Biochemist: The target is a PilZ domain-containing protein from Shewanellaceae, possibly just one domain of it, and the binder is a nanobody, numbered sequentially.

Target: MPTTEKRRSTRIELDYLKVQLEWTDDNGLPRHQIVSCMDISQIGIRFECPFPFSLGSYVCITFNPGTDIAISVTGQVCRCATQALDTFHVALQINLEDAPQDFGEMN

Starting nanobody: QVQLQESGGGLVQAGGSLRLSCAASGSISGLGQITWYRQAPGKQREWVATMISEWLKKYASSVEGRFTLSRDNAKNTVYLQMNSLKPEDTAVYYCNLIQRGVEYWGQGTQVTVSS

This is the structural model for those sequences.
């Protein structure tokens, strides 16, 4: 009923599934890191990591990295919340139209 | 701690359809990554399909376009809809759940496709 609902998508808990992040840091260097993915929706992914990200950063997330069943998506950081010392919850907004898709139909 | 139960297997003629279910019970903190594998007699287990979420799925090329994954989170159940079945799809189908770094396997359900 409320059409001004802030949340448009159902969130699916991923129970801190390990994923690989890939991004380019502020110095232009490629970086990668294994982190824990907390949940996913149609438009967003949240993960926990030991360092923060700048809002608007592009990040590629790969599920099952290094395997034949790997699935990758790209998004931009839309929220970064400090939870504790060296613990951050980061939200990506997924841009499915820019994601490289080999086998997946997204929608 | 977590138990997986596959169901929905059976005997079907080529061109037919079956829907497999993988129901999870026990100490579940949500459905994580669910993967279906199959194993035909005398062959190694092969990957069939993986579901990260209803928006992130991947299928083996041999089944893409014919098989579809879906889920019912209220029932902690994942479904594999298998259409246009071929004799080559004959196998025991297993579901696999990864939760907190631990793999869980069901006992399997037999699918037999007659020509």
């Amino acid at each position: 009923m409320p059409t001004t609902e802030k949340r448009r998508s159902t969130r699916i808990e991923l129970d801190y599934l390990k994923v690989q992040l890939e991004w380019t840091d502020d110095n232009g260097l490629p970086r990668h890191q294994i982190v824990s993915c907390m949940d996913i929706s149609q438009i967003g992914i949240r993960f926990e990591c030991p360092f923060p990200f700048s809002l608007g950063s592009y990040v590629c997330i790969t599920f099952n990295p290094g395997t034949d069943i790997a699935i990758s998506v790209t998004g931009q950081v839309c929220r970064c919340a400090t939870q504790a010392l060296d613990t951050f919850h980061v939200a990506l907004q997924i841009n499915l139209e820019d994601a490289p898709q080999d086998f997946g139909e997204m929608n | 701690q977590v138990q997986l139960q596959e169901s929905g297997g059976g005997l079907v003629q080529a061109g037919g359809s079956l829907r497999l279910s993988c129901a999870a019970s026990g100490s579940i903190s949500g459905l994580g990554q669910i993967t279906w594998y199959r194993q035909a007699p005398g062959k190694q287990r092969e990957w069939v399909a993986t579901m990260i979420s209803e928006w992130l799925k991947k299928y083996a090329s041999s089944v893409e376009g014919r098989f579809t994954l879906s889920r019912d989170n209220a029932k902690n159940t994942v479904y594999l809809q298998m259409n246009s079945l071929k004799p080559e799809d004959t196998a025991v189908y297993y579901c696999n759940l990864i939760q907190r770094g631990v793999e869980y396997w069901g006992q399997g359900t037999q699918v037999t496709v007659s020509s």

What is the site like?

Structural biologist: It combines a hydrophobic patch, around target I40, F63 and I71, with a polar stretch around D15. Every structure and outcome here is a model's prediction, with nothing measured.

Biochemist: Take the nanobody edits I52->Y/K58->M, in CDR2.

Structural biologist: I52 rests on target L14 and F63, while K58 hydrogen-bonds to the backbone of D68 and A70. Predicted binding is weaker. No reliable pose emerges, so neither edit can be singled out.

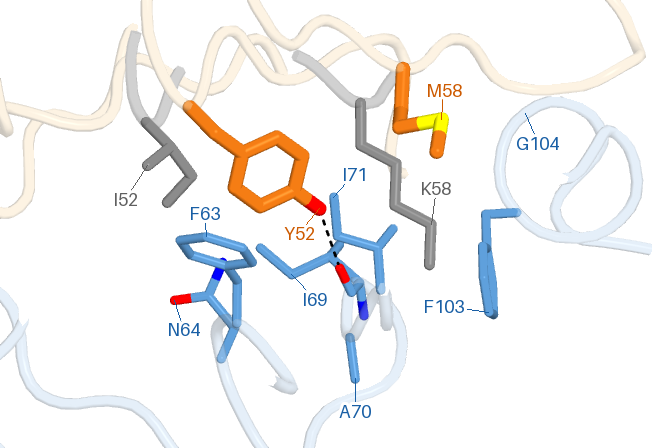
I52->Y/K58->M near target F63, A70 and I71, with old side chains gray, new ones orange and target residues blue. In every panel, a dashed line is a polar contact in that particular model; the text follows the consensus of the predictions, so the two can differ.

Biochemist: What about T50->S/R100->F?

Structural biologist: T50 in CDR2 grazes target N64 and I69; R100 in CDR3 forms a salt bridge with D15. The variant underperforms in silico. The pose shifts, and F100 still touches D15 but cannot pair with its charge, a plausible cost.

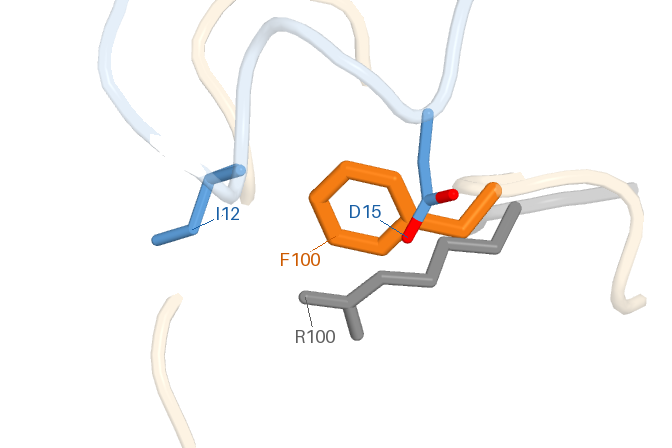
R100->F near target I12 and D15, with the old binder laid onto the new pose.

Biochemist: And I52->G/R100->N?

Structural biologist: These replace the residues against target L14, F63 and D15. They are expected to hurt badly. The pose is too uncertain to read, though losing both hydrophobic bulk and a charge could explain it.

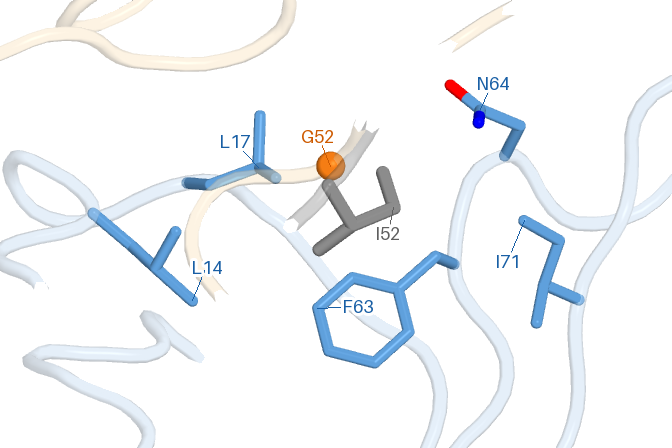
I52->G near target L14 and F63, with the variant laid onto the earlier pose.

Biochemist: In CDR1, S29->T/G30->H?

Structural biologist: S29 hydrogen-bonds to target D15, and G30 has no stable partner. Predicted binding is stronger, making this the working design. T29 loses the bond, but H30 makes its own to D15 and lies against E13, probably exploiting a reach that glycine lacks.

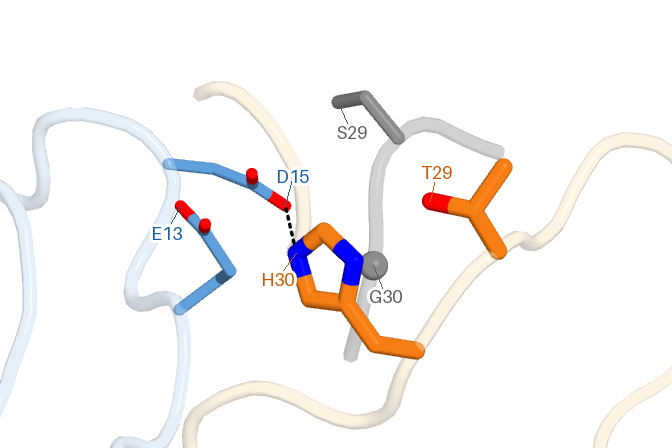
S29->T/G30->H near target E13 and D15.

Biochemist: How does S53->R/Y59->V fare?

Structural biologist: Both are marginal CDR2 contacts, S53 with target I12 and I40, Y59 with target Q101. Predicted binding is about the same, so the working design stays. R53 leans on I40, and a shifted pose moves binder H30 from D15 to D39, perhaps an even trade.

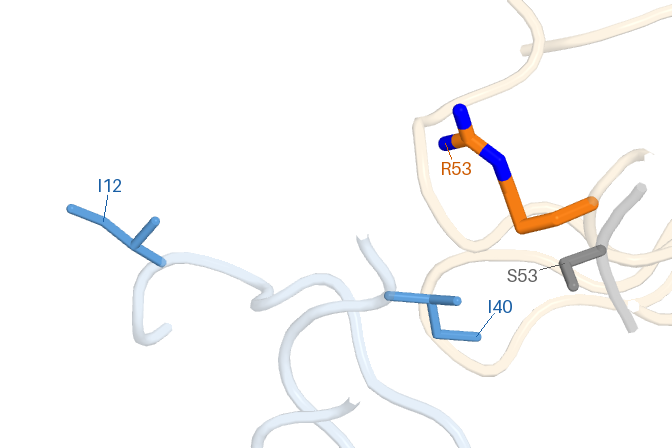
S53->R near target I12 and I40.

Biochemist: And G32->A/S53->K?

Structural biologist: G32 in CDR1 brushes target E13, and S53 skims I12 and I40. The variant ties in silico and is not kept. K53 meets I40 and binder H30 again moves to D39. Position 53 seems to accept long side chains without profiting.

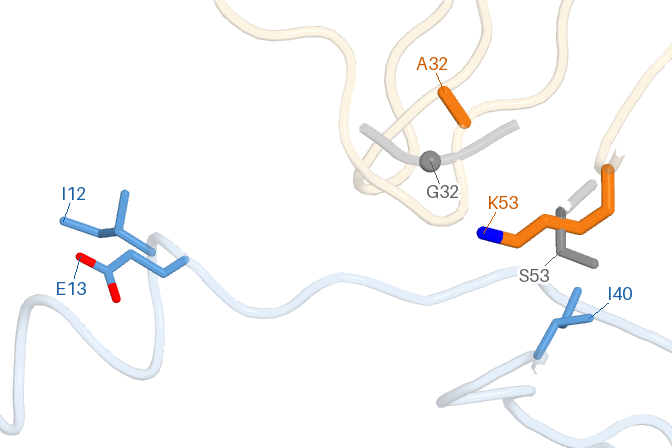
G32->A/S53->K near target I12, E13 and I40.

Biochemist: What of W55->F/K57->M, in CDR2?

Structural biologist: W55 covers target T10, I12, S41, Q42 and L96, whereas K57 hardly reaches I71 and P100. The pair is expected to make little difference and is left behind. F55 retains Q42 and L96, so a smaller ring may suffice here.

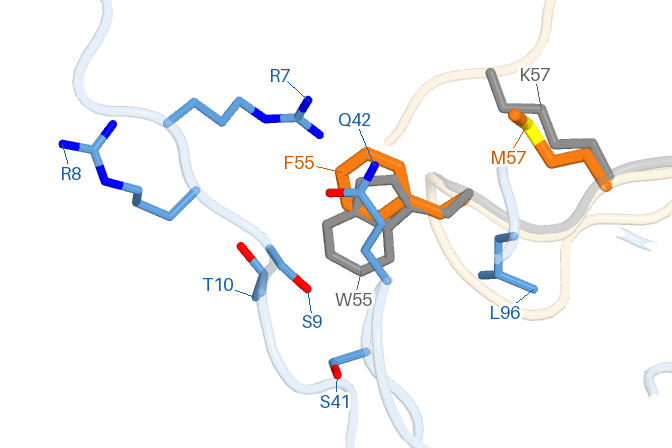
W55->F/K57->M near target T10, S41, Q42 and L96.

Biochemist: Then T35->L/L56->F?

Structural biologist: T35 in CDR1 grazes target I69; L56 in CDR2 nestles against I40, F63, I71 and V73. This underperforms in silico. F56 gives up F63 and I71 for I94 and P100, and binder H30 loses its D15 bond. The ring may sit awkwardly, though L35 could contribute.

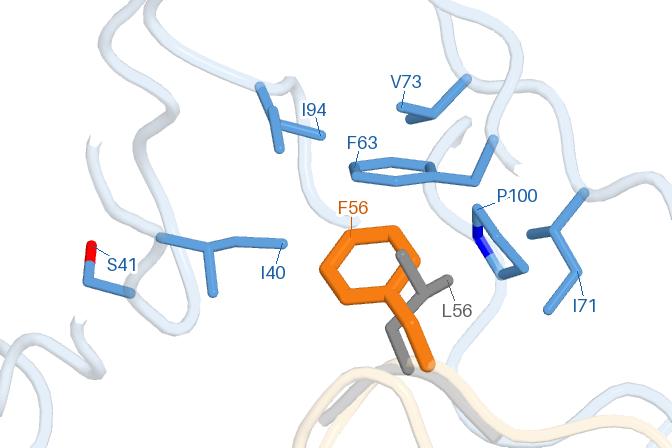
L56->F among target I40, F63, I71, V73, I94 and P100.

Biochemist: What does W55->S/K57->D do?

Structural biologist: It replaces the broad ring over target S41 and Q42 and the lysine near I71. Predicted binding is much weaker. The pose moves and S55 scarcely touches Q42 and L96. Lost packing is a likely cause, and D57 adds negative charge facing an acidic target.

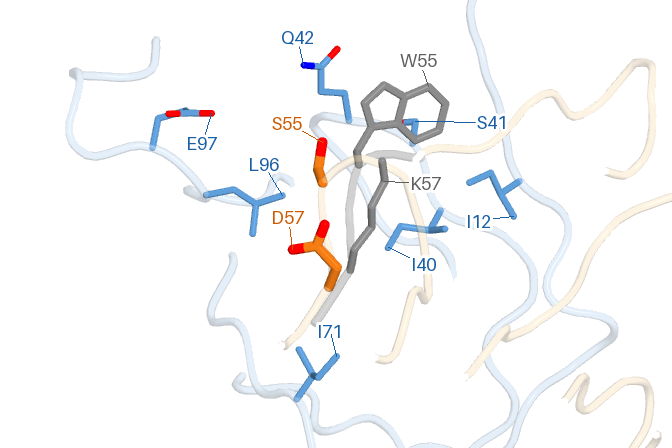
W55->S/K57->D near target S41, Q42, I71 and L96.

Biochemist: And L31->N/G101->Q?

Structural biologist: L31 in CDR1 only brushes target I12 and E13, and G101 in CDR3 has no lasting contact. The pair is expected to help and joins the working design. In a shifted pose, N31 hydrogen-bonds to the backbone of target D15 and M38, Q101 bonds to that of Y16, and binder T29 gains a bond to D15. Amides both donate and accept hydrogen bonds, which probably suits this exposed backbone.

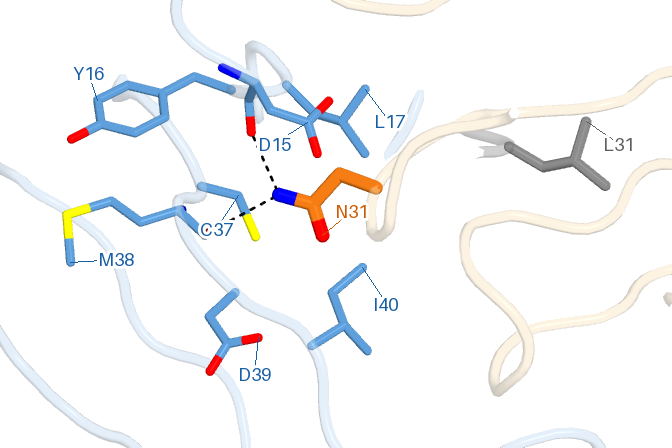
L31->N near target D15, L17 and M38, with the old binder laid onto the new pose.

Biochemist: How about N31->H/W55->I?

Structural biologist: N31 holds those backbone bonds, and W55 now lies on target I40, S41, Q42 and G104. The variant badly underperforms in silico. I55 keeps much of the packing, but H31 loses the bonds, and binder T29 and H30 lose theirs to D15 as the pose shifts. That suggests CDR1 works as a unit.

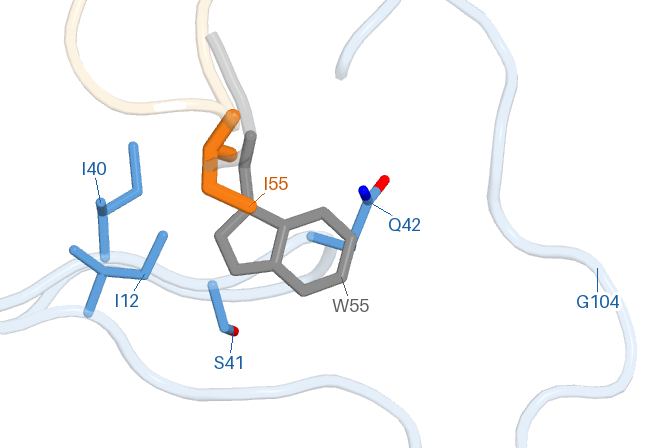
W55->I near target I12, I40, S41, Q42 and G104.

Biochemist: And T29->K/K57->N?

Structural biologist: T29 hydrogen-bonds to target D15, and K57 now has a salt bridge to E105. These edits are expected to hurt. Both interactions vanish, and binder H30 loses its bonds to D15, D39 and I40 in an altered pose. Lysine may be too long to stand in for threonine.

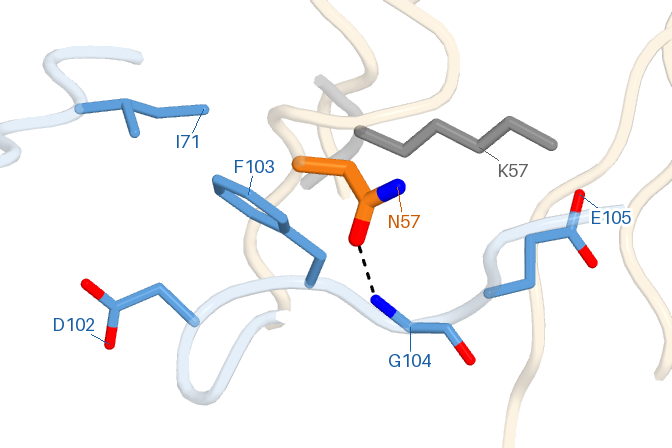
K57->N near target I71 and E105.

Biochemist: What happens with N31->H/T35->H?

Structural biologist: N31 grips the target backbone at D15 and M38, while T35 just reaches I69. Predicted binding falls far below the working design's. H35 stays peripheral, and H31 bonds to the E13 backbone instead as the pose moves. The ring apparently cannot reproduce asparagine's geometry.

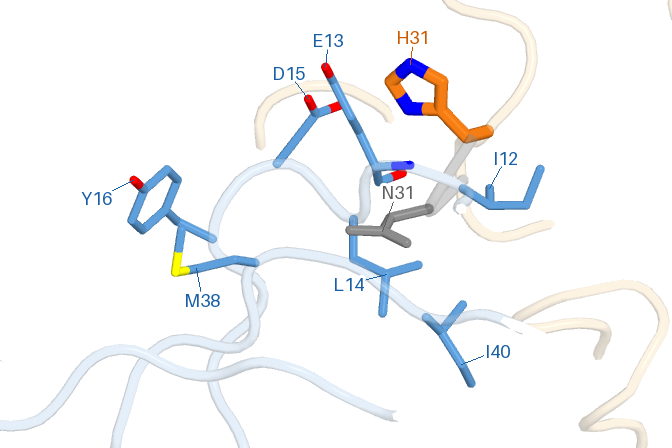
N31->H near target I12, E13, D15 and M38.

Biochemist: In CDR2, T50->I/L56->Y?

Structural biologist: T50 skims target I69, and L56 now contacts F63 and F103. The variant outperforms in silico and becomes the working design. I50 settles on I69, while Y56 spans I40, I45, F63, I71, V73 and P100. Fuller hydrophobic packing probably helps, but size alone cannot explain it, since the F56 variant lost ground with a different partner edit and background.

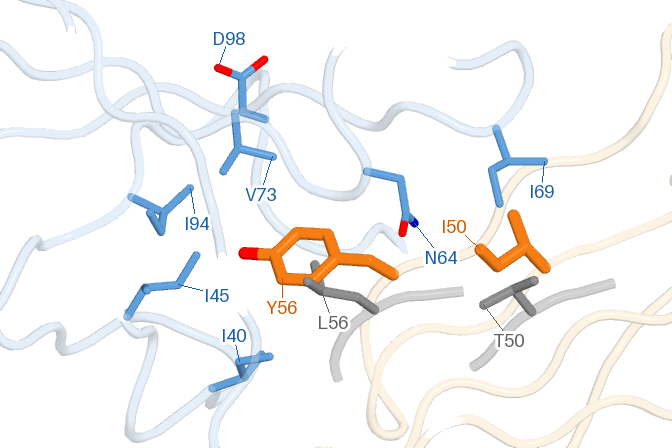
T50->I/L56->Y near target I40, I45, I69 and V73.

Biochemist: What about N31->L/K57->M?

Structural biologist: N31 has its backbone bonds and also touches target L17 and I40; K57 merely grazes I71. This is expected to hurt greatly. The pose shifts, L31 is left brushing I12 and E13, and binder T29 and H30 release D15. Leucine's side chain cannot hydrogen-bond, and M57 appeared in a neutral variant, so position 31 is the likelier cause.

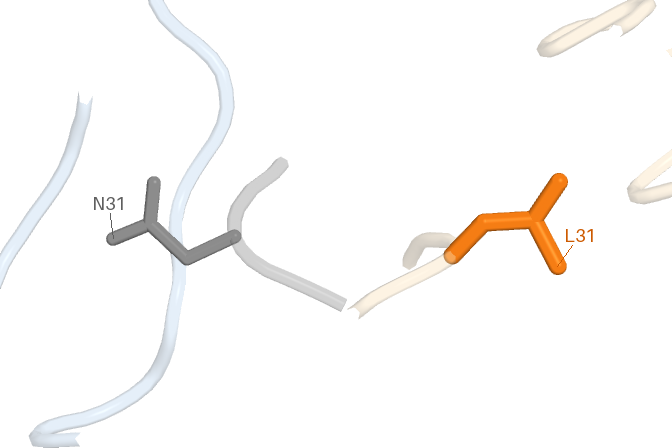
N31->L, with the old binder laid onto the new pose.

Biochemist: And N31->L/W55->F?

Structural biologist: N31 bonds to target D15 and M38, and W55 rests on I40, S41, Q42 and P100. Predicted binding is weaker. F55 keeps all but P100, whereas L31 finds no steady partner in the shifted pose, again pointing to the missing amide.

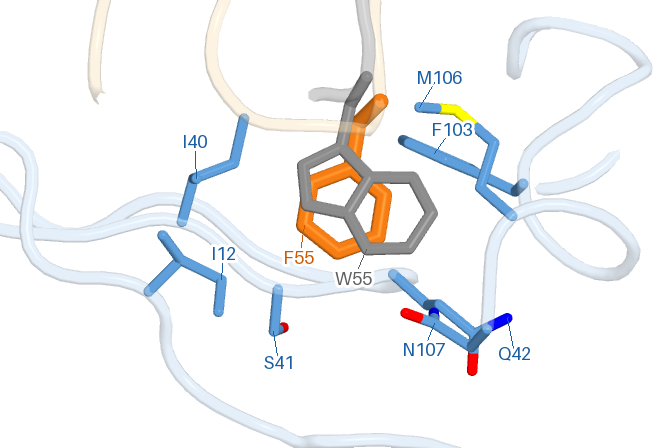
W55->F near target I40, S41 and Q42.

Biochemist: Which design comes out best overall?

Structural biologist: The one carrying S29->T/G30->H/L31->N/T50->I/L56->Y/G101->Q. Its predicted binding is far stronger than the starting nanobody's, with a confidently modelled interface.

Final nanobody: QVQLQESGGGLVQAGGSLRLSCAASGSITHNGQITWYRQAPGKQREWVAIMISEWYKKYASSVEGRFTLSRDNAKNTVYLQMNSLKPEDTAVYYCNLIQRQVEYWGQGTQVTVSS

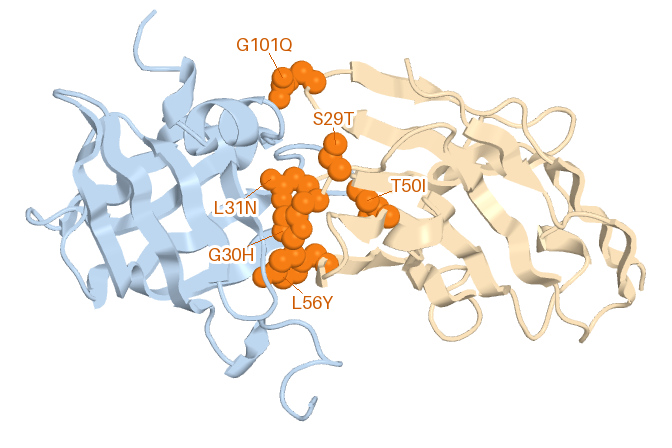
The final complex, target pale blue and binder pale orange, with side chains changed from the start as orange spheres.

Biochemist: So what does this target want from a binder?

Structural biologist: Edits came in pairs, so individual roles are inferred. The predictions favor polar side chains at binder T29, H30 and N31, hydrogen-bonding to target D15, D39 and nearby backbone, with Q101 reaching the Y16 backbone and R100 beside D15. In CDR2, they favor hydrophobic I50 on target I69, I52 and Y56 against F63 and I71, a large aromatic at 55 over S41 and Q42, and K58 bonding to the D68 and A70 backbone. Binder position 53 looks tolerant. They argue against replacing N31 with leucine or histidine, lengthening 29 to lysine, shrinking 52 or 55 drastically, and removing the charge at 100.